Reshaping a nanobody against a bacterial toxin

The starting design was a nanobody, a single antibody domain, set against a bacterial toxin with all three of its binding loops (CDRs) in contact. All structures and binding outcomes described here were computed, not measured. Residues are numbered sequentially along each chain, not by an antibody scheme.

Toxin: MASYKLSSAAESDLKRIWFRGLDEFGETQADAYYYRFIERFEQLAEQPYIAPAVDDIRQGYRRAVCGVDNIYYRIHGDSIKIMRVLGRQDAQLNL

Starting nanobody: QVQLVESGGGLVQPGRSLRLSCAASGYINEHDILAWYRQAPGKQRELVASIPYFGFTYYADSVKGRFTISRDNGKNTVYLQMNSLKPEDTAVYYCNVRLKKYWGQGTQVTVSS

The two are predicted to dock like this:
């Protein structure tokens, strides 16, 4: 089974996104959006090369879209590591 | 494919504590959100608490400060520590994987003087 792991920074990113969703839309919507990320992580673990490399942004990273956010990850042997989850505007300013 | 079994319910006096456990068999993604719900007779099932993988928790206002949810991913188990119990907490308590169909049979909690 292909697998993924989250960096501590990516865990913090998801936590921030979940709390923002809770505050703005309520728990059911925040949970639903969170599960979109989990499903996307599983898909990327199964097909690690499907998303484009973004070495010009950060060497060794790939970028996949999920909702209004981007998932930044690296391929690590038989698995992937989710490095950051950032809003599209945030990625341009903060990576 | 997933079986959930709640335990730890019982009859207690107001002000006492109980600890509920929910053991899961079968596959649960370690990043799934685990939750406790409760249902009193004649009422809709309501969310009591939920816990994502990274340990941060959500609580219904009626239980904040009194209940604590926790999880042990090594044992596929979620817990609900219920302190300062009130008669209003009387219900069947269920664990669930949030937004998924996996429900247990529930455990009765009765708080009565």
């Amino acid at each position: 089974m292909a697998s993924y792991k989250l960096s501590s920074a990516a865990e913090s990113d998801l936590k921030r996104i979940w709390f923002r969703g809770l505050d703005e839309f309520g728990e059911t919507q925040a949970d639903a959006y969170y599960y979109r990320f989990i499903e996307r992580f599983e898909q990327l673990a199964e097909q690690p090369y499907i998303a484009p490399a973004v070495d010009d942004i950060r060497q060794g990273y790939r970028r996949a879209v999920c909702g209004v956010d981007n998932i930044y990850y690296r391929i690590h042997g038989d698995s992937i590591k989710i490095m950051r989850v950032l809003g599209r505007q945030d990625a341009q300013l903060n990576l | 494919q997933v079986q959930l079994v709640e335990s730890g319910g019982g009859l207690v006096q107001p002000g006492r504590s109980l600890r509920l456990s929910c053991a899961a068999s079968g596959y649960i993604n370690e990043h799934d959100i685990l939750a406790w719900y409760r249902q009193a007779p004649g009422k809709q099932r309501e969310l009591v608490a939920s816990i994502p993988y990274f340990g941060f928790t959500y609580y219904a206002d009626s239980v904040k400060g009194r209940f604590t949810i926790s999880r042990d991913n090594g044992k596929n188990t979620v817990y609900l520590q219920m302190n300062s119990l009130k008669p209003e907490d009387t219900a069947v308590y269920y664990c669930n994987v949030r937004l998924k169909k996996y429900w247990g049979q529930g455990t009765q909690v009765t708080v009565s003087s």

The nanobody lay across a mostly helical surface. In CDR1, His31 reached the toxin's strand residues Tyr4 and Leu6, while Ile33 sat against toxin Asp31, Tyr34 and Tyr35. CDR2 covered the toxin helix bearing Leu14, Trp18 and Leu22. In CDR3, Arg98 formed salt bridges with toxin Glu27 and Asp31, and Leu99 and Lys100 leaned on toxin Tyr35. Each round below made a swap or two in the template, meaning the best design so far, and was judged against it.

Round 1. His31Ile, in CDR1, made the modelled interface deteriorate sharply. The histidine had hydrogen-bonded to toxin Tyr4, nestled against Tyr4, Leu6 and Ile38, and made a backbone hydrogen bond to Tyr34. With isoleucine, no reliable pose emerged. The site may need a flat ring with polar atoms, which a branched hydrocarbon cannot supply.

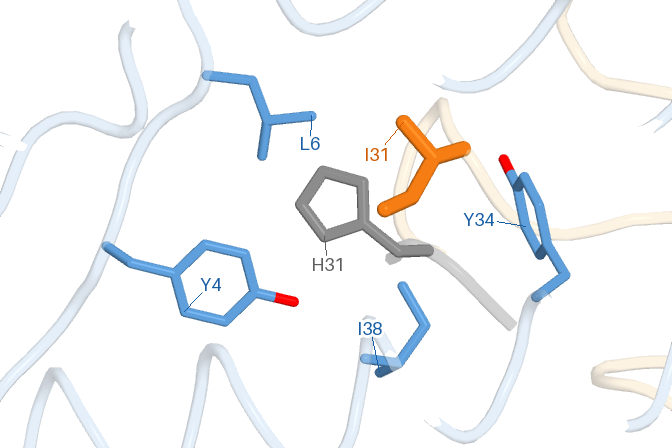
His31Ile near toxin Tyr4, Leu6, Tyr34 and Ile38, with the old side chain gray, the new one orange and toxin residues blue. These views use one predicted model apiece and draw its polar contacts as dashes; a bond that most other predictions lack is treated as absent in the text.

Round 2. Phe54Val, in CDR2, left predicted binding essentially unchanged. The phenylalanine had rested on toxin Leu14 and Tyr34, whereas valine found no lasting partner. Nearby, nanobody Pro52 picked up contacts with toxin Trp18 and Tyr34, perhaps offsetting the loss. The template stayed as it was.

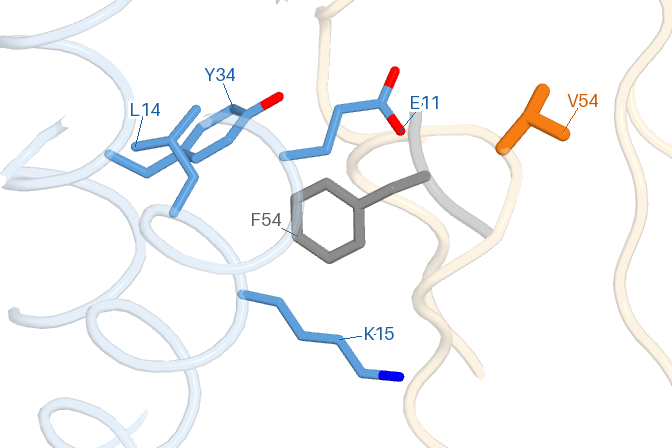
Phe54Val with toxin Glu11, Leu14, Lys15 and Tyr34.

Round 3. With Tyr58Asn, in CDR2, the modelled interaction got stronger. Tyrosine had lain against toxin Leu22 and Glu27. Asparagine kept Leu22, added Trp18 and hydrogen-bonded to Glu27. A short amide seems well suited to this border between hydrophobic side chains and a carboxylate. The swap entered the template.

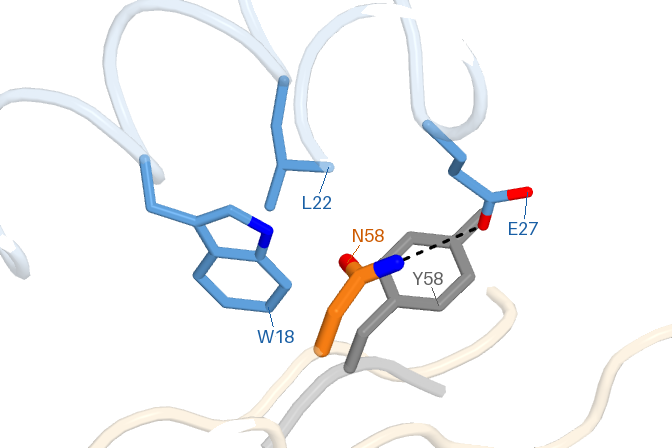
Tyr58Asn with toxin Trp18, Leu22 and Glu27.

Round 4. Leu99Gly, in CDR3, was predicted to destabilize the complex. Leucine had covered toxin Asp31, Ala32 and Tyr35, and glycine, having no side chain, held on to none of them. The lost nonpolar cover was the likely cost.

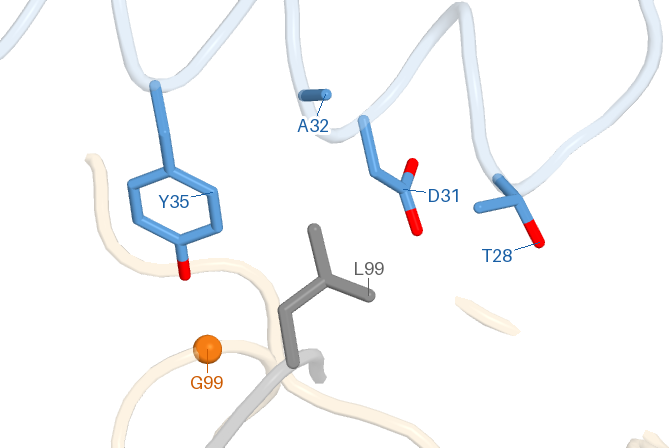
Leu99Gly with toxin Thr28, Asp31, Ala32 and Tyr35.

Round 5. Leu99Thr was inferior by the score. Threonine only grazed toxin Tyr35 and gave up Asp31 and Ala32. Shorter and more polar than leucine, it was probably unable to fill the same patch.

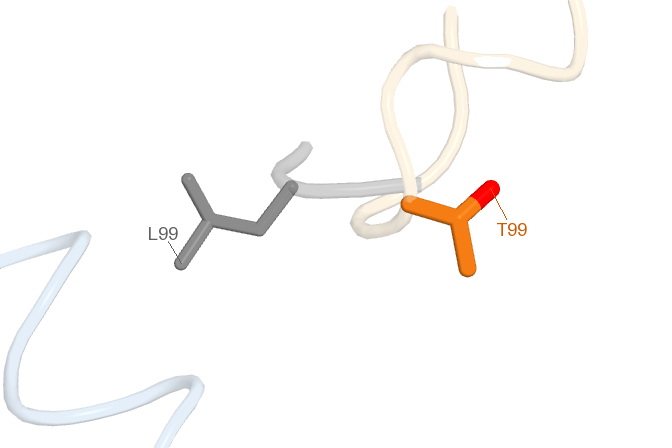
Leu99Thr, with the old nanobody laid onto the new pose and no toxin residue near enough to draw.

Round 6. Lys100Arg, in CDR3, was predicted to diminish binding. Arginine kept the lysine's contact with toxin Tyr35 and added a salt bridge to Glu42. In CDR2, however, Pro52 came away from toxin Trp18 and Tyr34, and Phe56 from Leu14. Those losses may have outweighed the new charge pair, so a swap is best read across the whole interface.

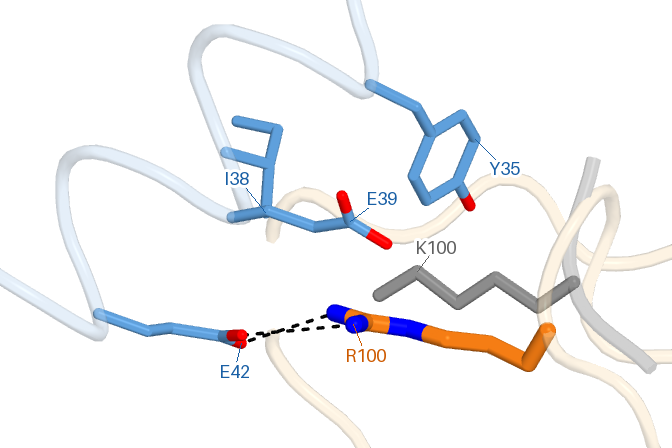
Lys100Arg with toxin Tyr35, Ile38, Glu39 and Glu42, the old nanobody laid onto the new pose.

Round 7. The modelled interaction got weaker with Leu99Ile. Isoleucine still touched toxin Asp31 and Tyr35 but missed Ala32, and some CDR2 contacts rearranged. It matches leucine in size and hydrophobicity but branches closer to the backbone. Together with the glycine and threonine results, this suggested that the patch favors leucine's particular reach and shape.

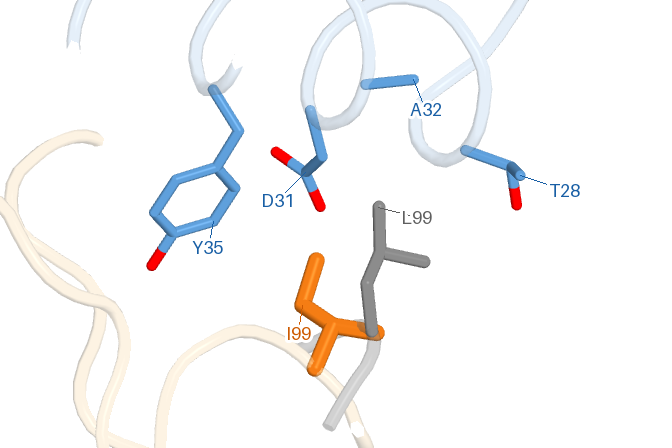
Leu99Ile with toxin Thr28, Asp31, Ala32 and Tyr35.

Round 8. Asn58Lys caused the modelled interface to deteriorate. Lysine lay against toxin Glu27 without forming a salt bridge, and the asparagine's hydrogen bond and its contacts with Trp18 and Leu22 disappeared. Like the original tyrosine, lysine may be too long to place its polar group usefully here.

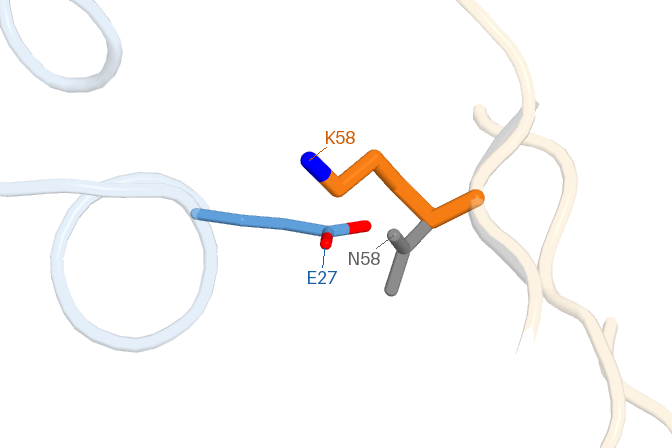
Asn58Lys with toxin Glu27, the old nanobody laid onto the new pose.

Round 9. Gly55Ala, in CDR2, was predicted to destabilize the complex. Both residues merely brushed toxin Lys15, so the contacts offered no explanation. Glycine permits backbone angles that alanine resists, and the loop may rely on them.

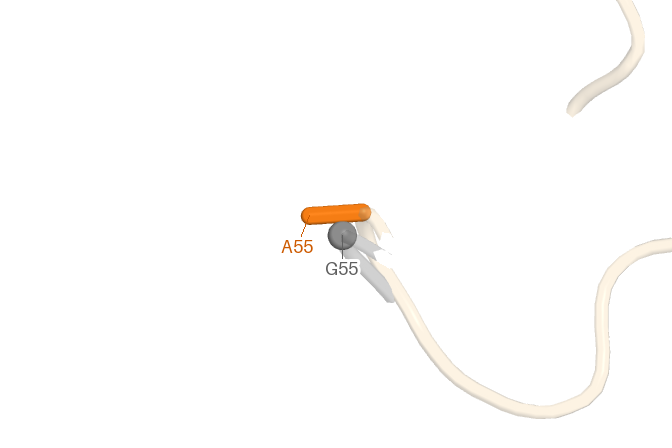
Gly55Ala, with no toxin residue near enough to draw.

Round 10. Asp32Leu in CDR1 and Arg98Tyr in CDR3, made together, were far inferior by the score. Leucine settled against toxin Tyr35 and Ile38, where aspartate had only skimmed Tyr35. Tyrosine touched toxin Asp31 but lost the arginine's salt bridge to it, along with the backbone hydrogen bond to Tyr35, and the whole pose shifted. Removing the charge pair was a plausible cause, though neither swap was tested alone.

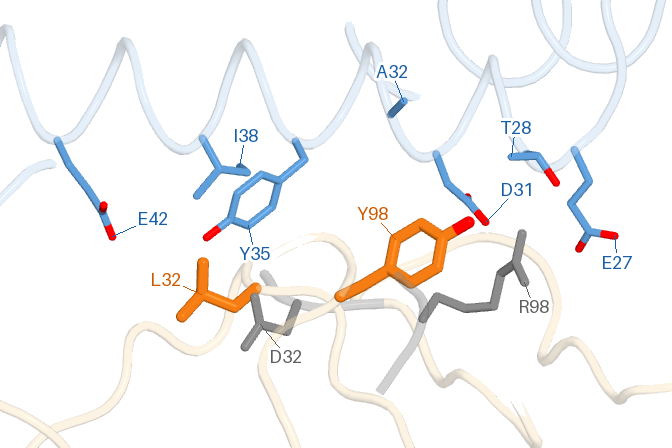
Asp32Leu and Arg98Tyr with toxin residues including Glu27, Asp31, Tyr35 and Ile38.

Round 11. Phe54Val, now on the template carrying Asn58, was predicted to boost binding. Neither residue held a steady contact with the toxin, but nanobody Gly55 gained a backbone hydrogen bond to toxin Lys15, and His31 regained toxin Leu6. Unlike in round 2, the phenylalanine had no contacts to lose, which may explain why the same swap fared differently. Val54 was carried forward.

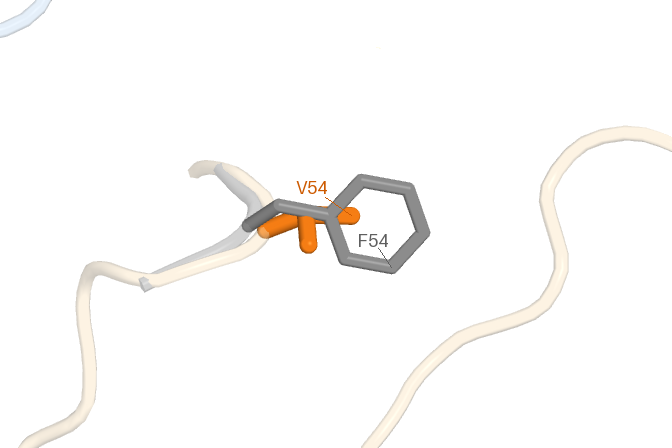
Phe54Val, with no toxin residue near enough to draw.

Round 12. His31Asp made the modelled interaction much weaker. No trustworthy pose was found to replace the one in which histidine sat among toxin Tyr4, Leu6, Tyr34 and Ile38. Aspartate can accept hydrogen bonds, but it lacks the ring and brings a negative charge to a largely hydrophobic site. With round 1, this suggested that neither polarity nor hydrophobicity is enough alone.

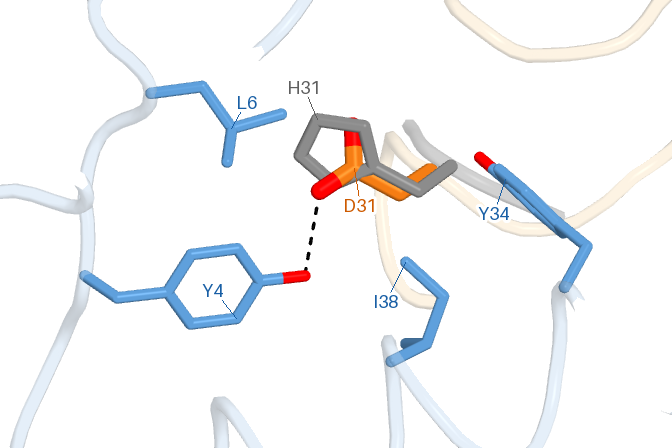
His31Asp with toxin Tyr4, Leu6, Tyr34 and Ile38.

Round 13. Ile33Leu, in CDR1, was predicted to destabilize the complex severely. Isoleucine had fitted against toxin Asp31, Tyr34 and Tyr35, with a backbone hydrogen bond to Tyr35. The leucine variant gave no dependable pose, so its contacts could not be read. Since the two residues are isomers, shape was the likely issue.

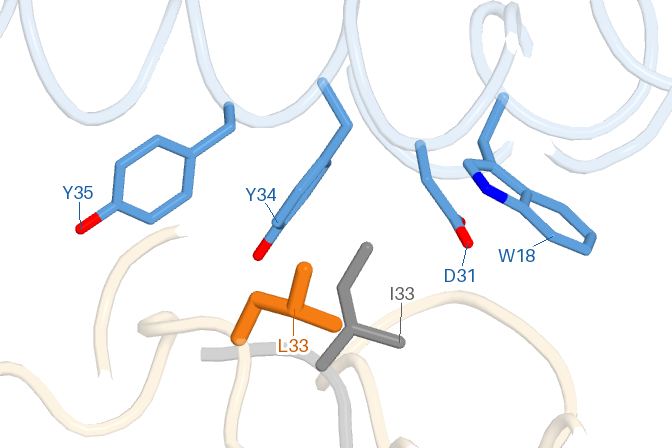
Ile33Leu with toxin Trp18, Asp31, Tyr34 and Tyr35.

Round 14. Pro52Gly and Tyr53Gly were made together in CDR2, and the modelled interface improved. Proline's contacts with toxin Trp18 and Tyr34 vanished, as did tyrosine's packing and hydrogen bond with Glu11, leaving only a faint touch of Gly53 on Tyr34. Elsewhere, nanobody Ser50 gained a hydrogen bond to toxin Glu27, Val54 reached Glu11, and Asp32 settled on Tyr35. A more pliable loop may have let its neighbors seat better, but neither glycine could be credited separately. Both joined the template.

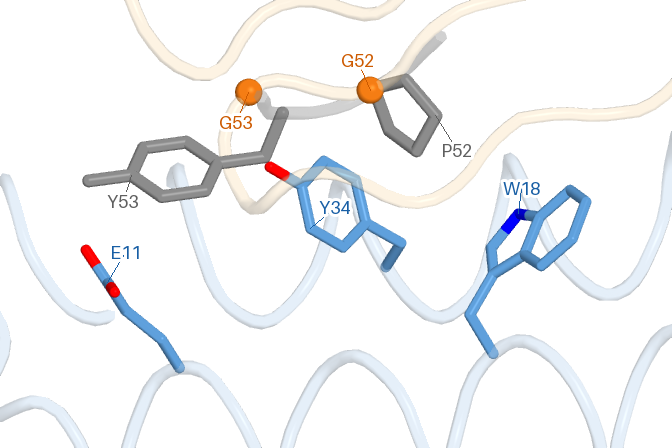
Pro52Gly and Tyr53Gly with toxin Glu11, Trp18 and Tyr34.

Round 15. His31Asp, tried on the template with the new glycines, was predicted to diminish binding greatly. This time there was a pose to inspect. Aspartate kept the hydrogen bonds to toxin Tyr4 and Tyr34 and the packing on Tyr4 and Ile38, but lost Leu6. Nanobody Arg98 also lost its salt bridge to toxin Asp31 and its hydrogen bonds to Thr28 and Tyr35. Burying a charge in place of the ring may have been costly in itself and unsettled CDR3 as well.

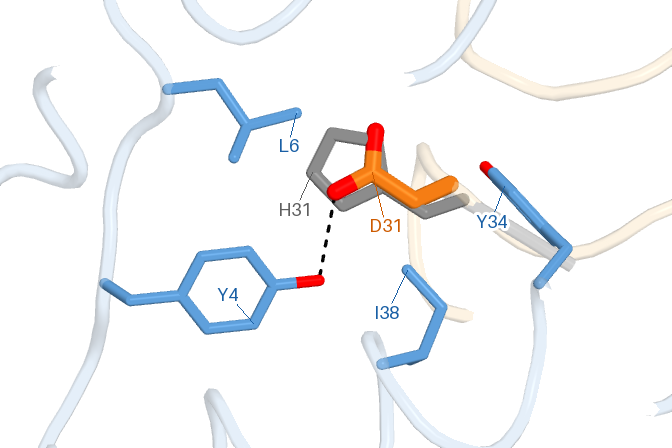
His31Asp with toxin Tyr4, Leu6, Tyr34 and Ile38.

Round 16. Asp32Tyr, in CDR1, was superior by the score. Aspartate had rested on toxin Tyr35 alone, while tyrosine extended to Ile38 too, and nanobody Lys100 gained a salt bridge to toxin Glu39. The ring probably covered this nonpolar patch better, and it removed a negative charge near toxin Glu39 and Glu42. Tyr32 became part of the template.

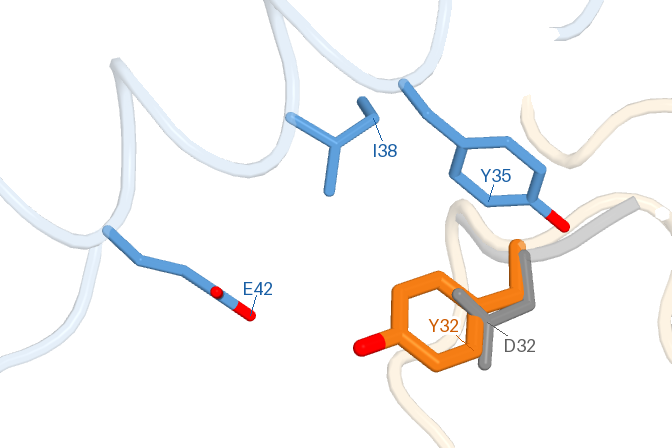
Asp32Tyr with toxin Tyr35, Ile38 and Glu42.

Round 17. When Tyr32Asn in CDR1 was paired with Phe56Met in CDR2, the modelled interaction got far weaker. Asparagine kept toxin Tyr35 but fell short of Ile38. Methionine retained toxin Trp18, Phe19 and Tyr34 but lost Lys15. Each swap removed an aromatic ring and some packing, and either or both could have caused the drop.

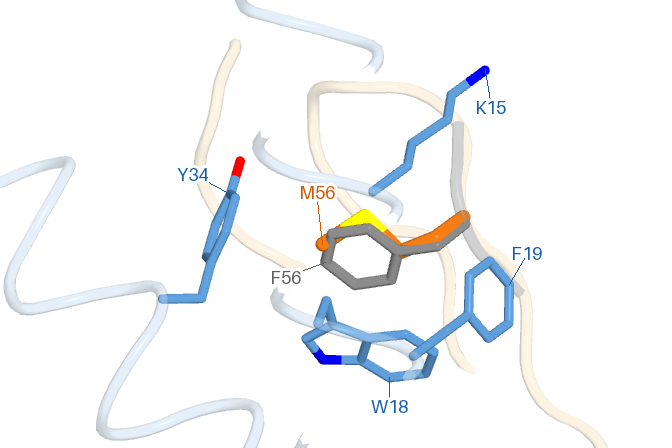
Phe56Met with toxin Lys15, Trp18, Phe19 and Tyr34.

Round 18. Ile33Leu, on the template carrying Tyr32, made the modelled interface deteriorate, though less steeply than in round 13. Leucine reproduced the isoleucine's contacts with toxin Asp31, Tyr34 and Tyr35, so these did not explain the result. Nanobody Asn58 lost toxin Trp18, and Arg98 lost its hydrogen bond to Thr28, hinting that the different branching disturbed the fit of the other loops.

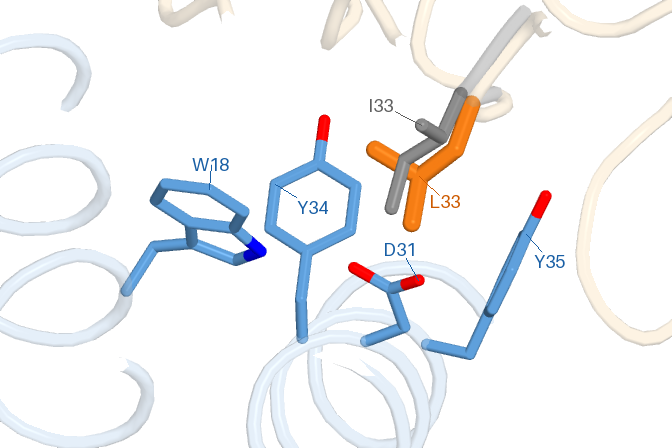
Ile33Leu with toxin Trp18, Asp31, Tyr34 and Tyr35.

The best design overall was the one from round 16, carrying Asp32Tyr, Pro52Gly, Tyr53Gly, Phe54Val and Tyr58Asn. It was far superior to the starting design by the score, and its interface was predicted with confidence.

Final nanobody: QVQLVESGGGLVQPGRSLRLSCAASGYINEHYILAWYRQAPGKQRELVASIGGVGFTNYADSVKGRFTISRDNGKNTVYLQMNSLKPEDTAVYYCNVRLKKYWGQGTQVTVSS

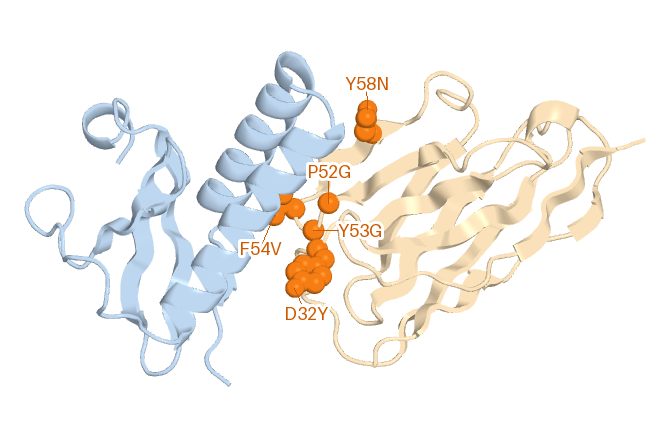
The whole final complex, with the toxin pale blue, the nanobody pale orange and the side chains that differ from the start as orange spheres.

Against this toxin, the predictions favor a close fit around its Tyr34, Tyr35 and Ile38. On the nanobody, that means histidine at 31 to reach toxin Tyr4 and Leu6, tyrosine at 32 to span Tyr35 and Ile38, isoleucine at 33, and leucine at 99 to cover toxin Asp31, Ala32 and Tyr35. In CDR2 they favor a compact, flexible loop, with glycines at 52 and 53 (tested only as a pair), valine at 54 and glycine at 55. A short amide at 58 suits toxin Glu27, and Phe56 sits among toxin Lys15, Trp18, Phe19 and Tyr34. Arg98 and Lys100 pair with toxin Asp31 and Glu39, although the value of Phe56 and Arg98 was never isolated.

The predictions argue against isoleucine or aspartate at nanobody position 31, smaller side chains at 99, long ones at 58, and alanine at 55. They also warn against trusting a swap because it looks conservative: leucine at 33, isoleucine at 99 and arginine at 100 all weakened the modelled interaction.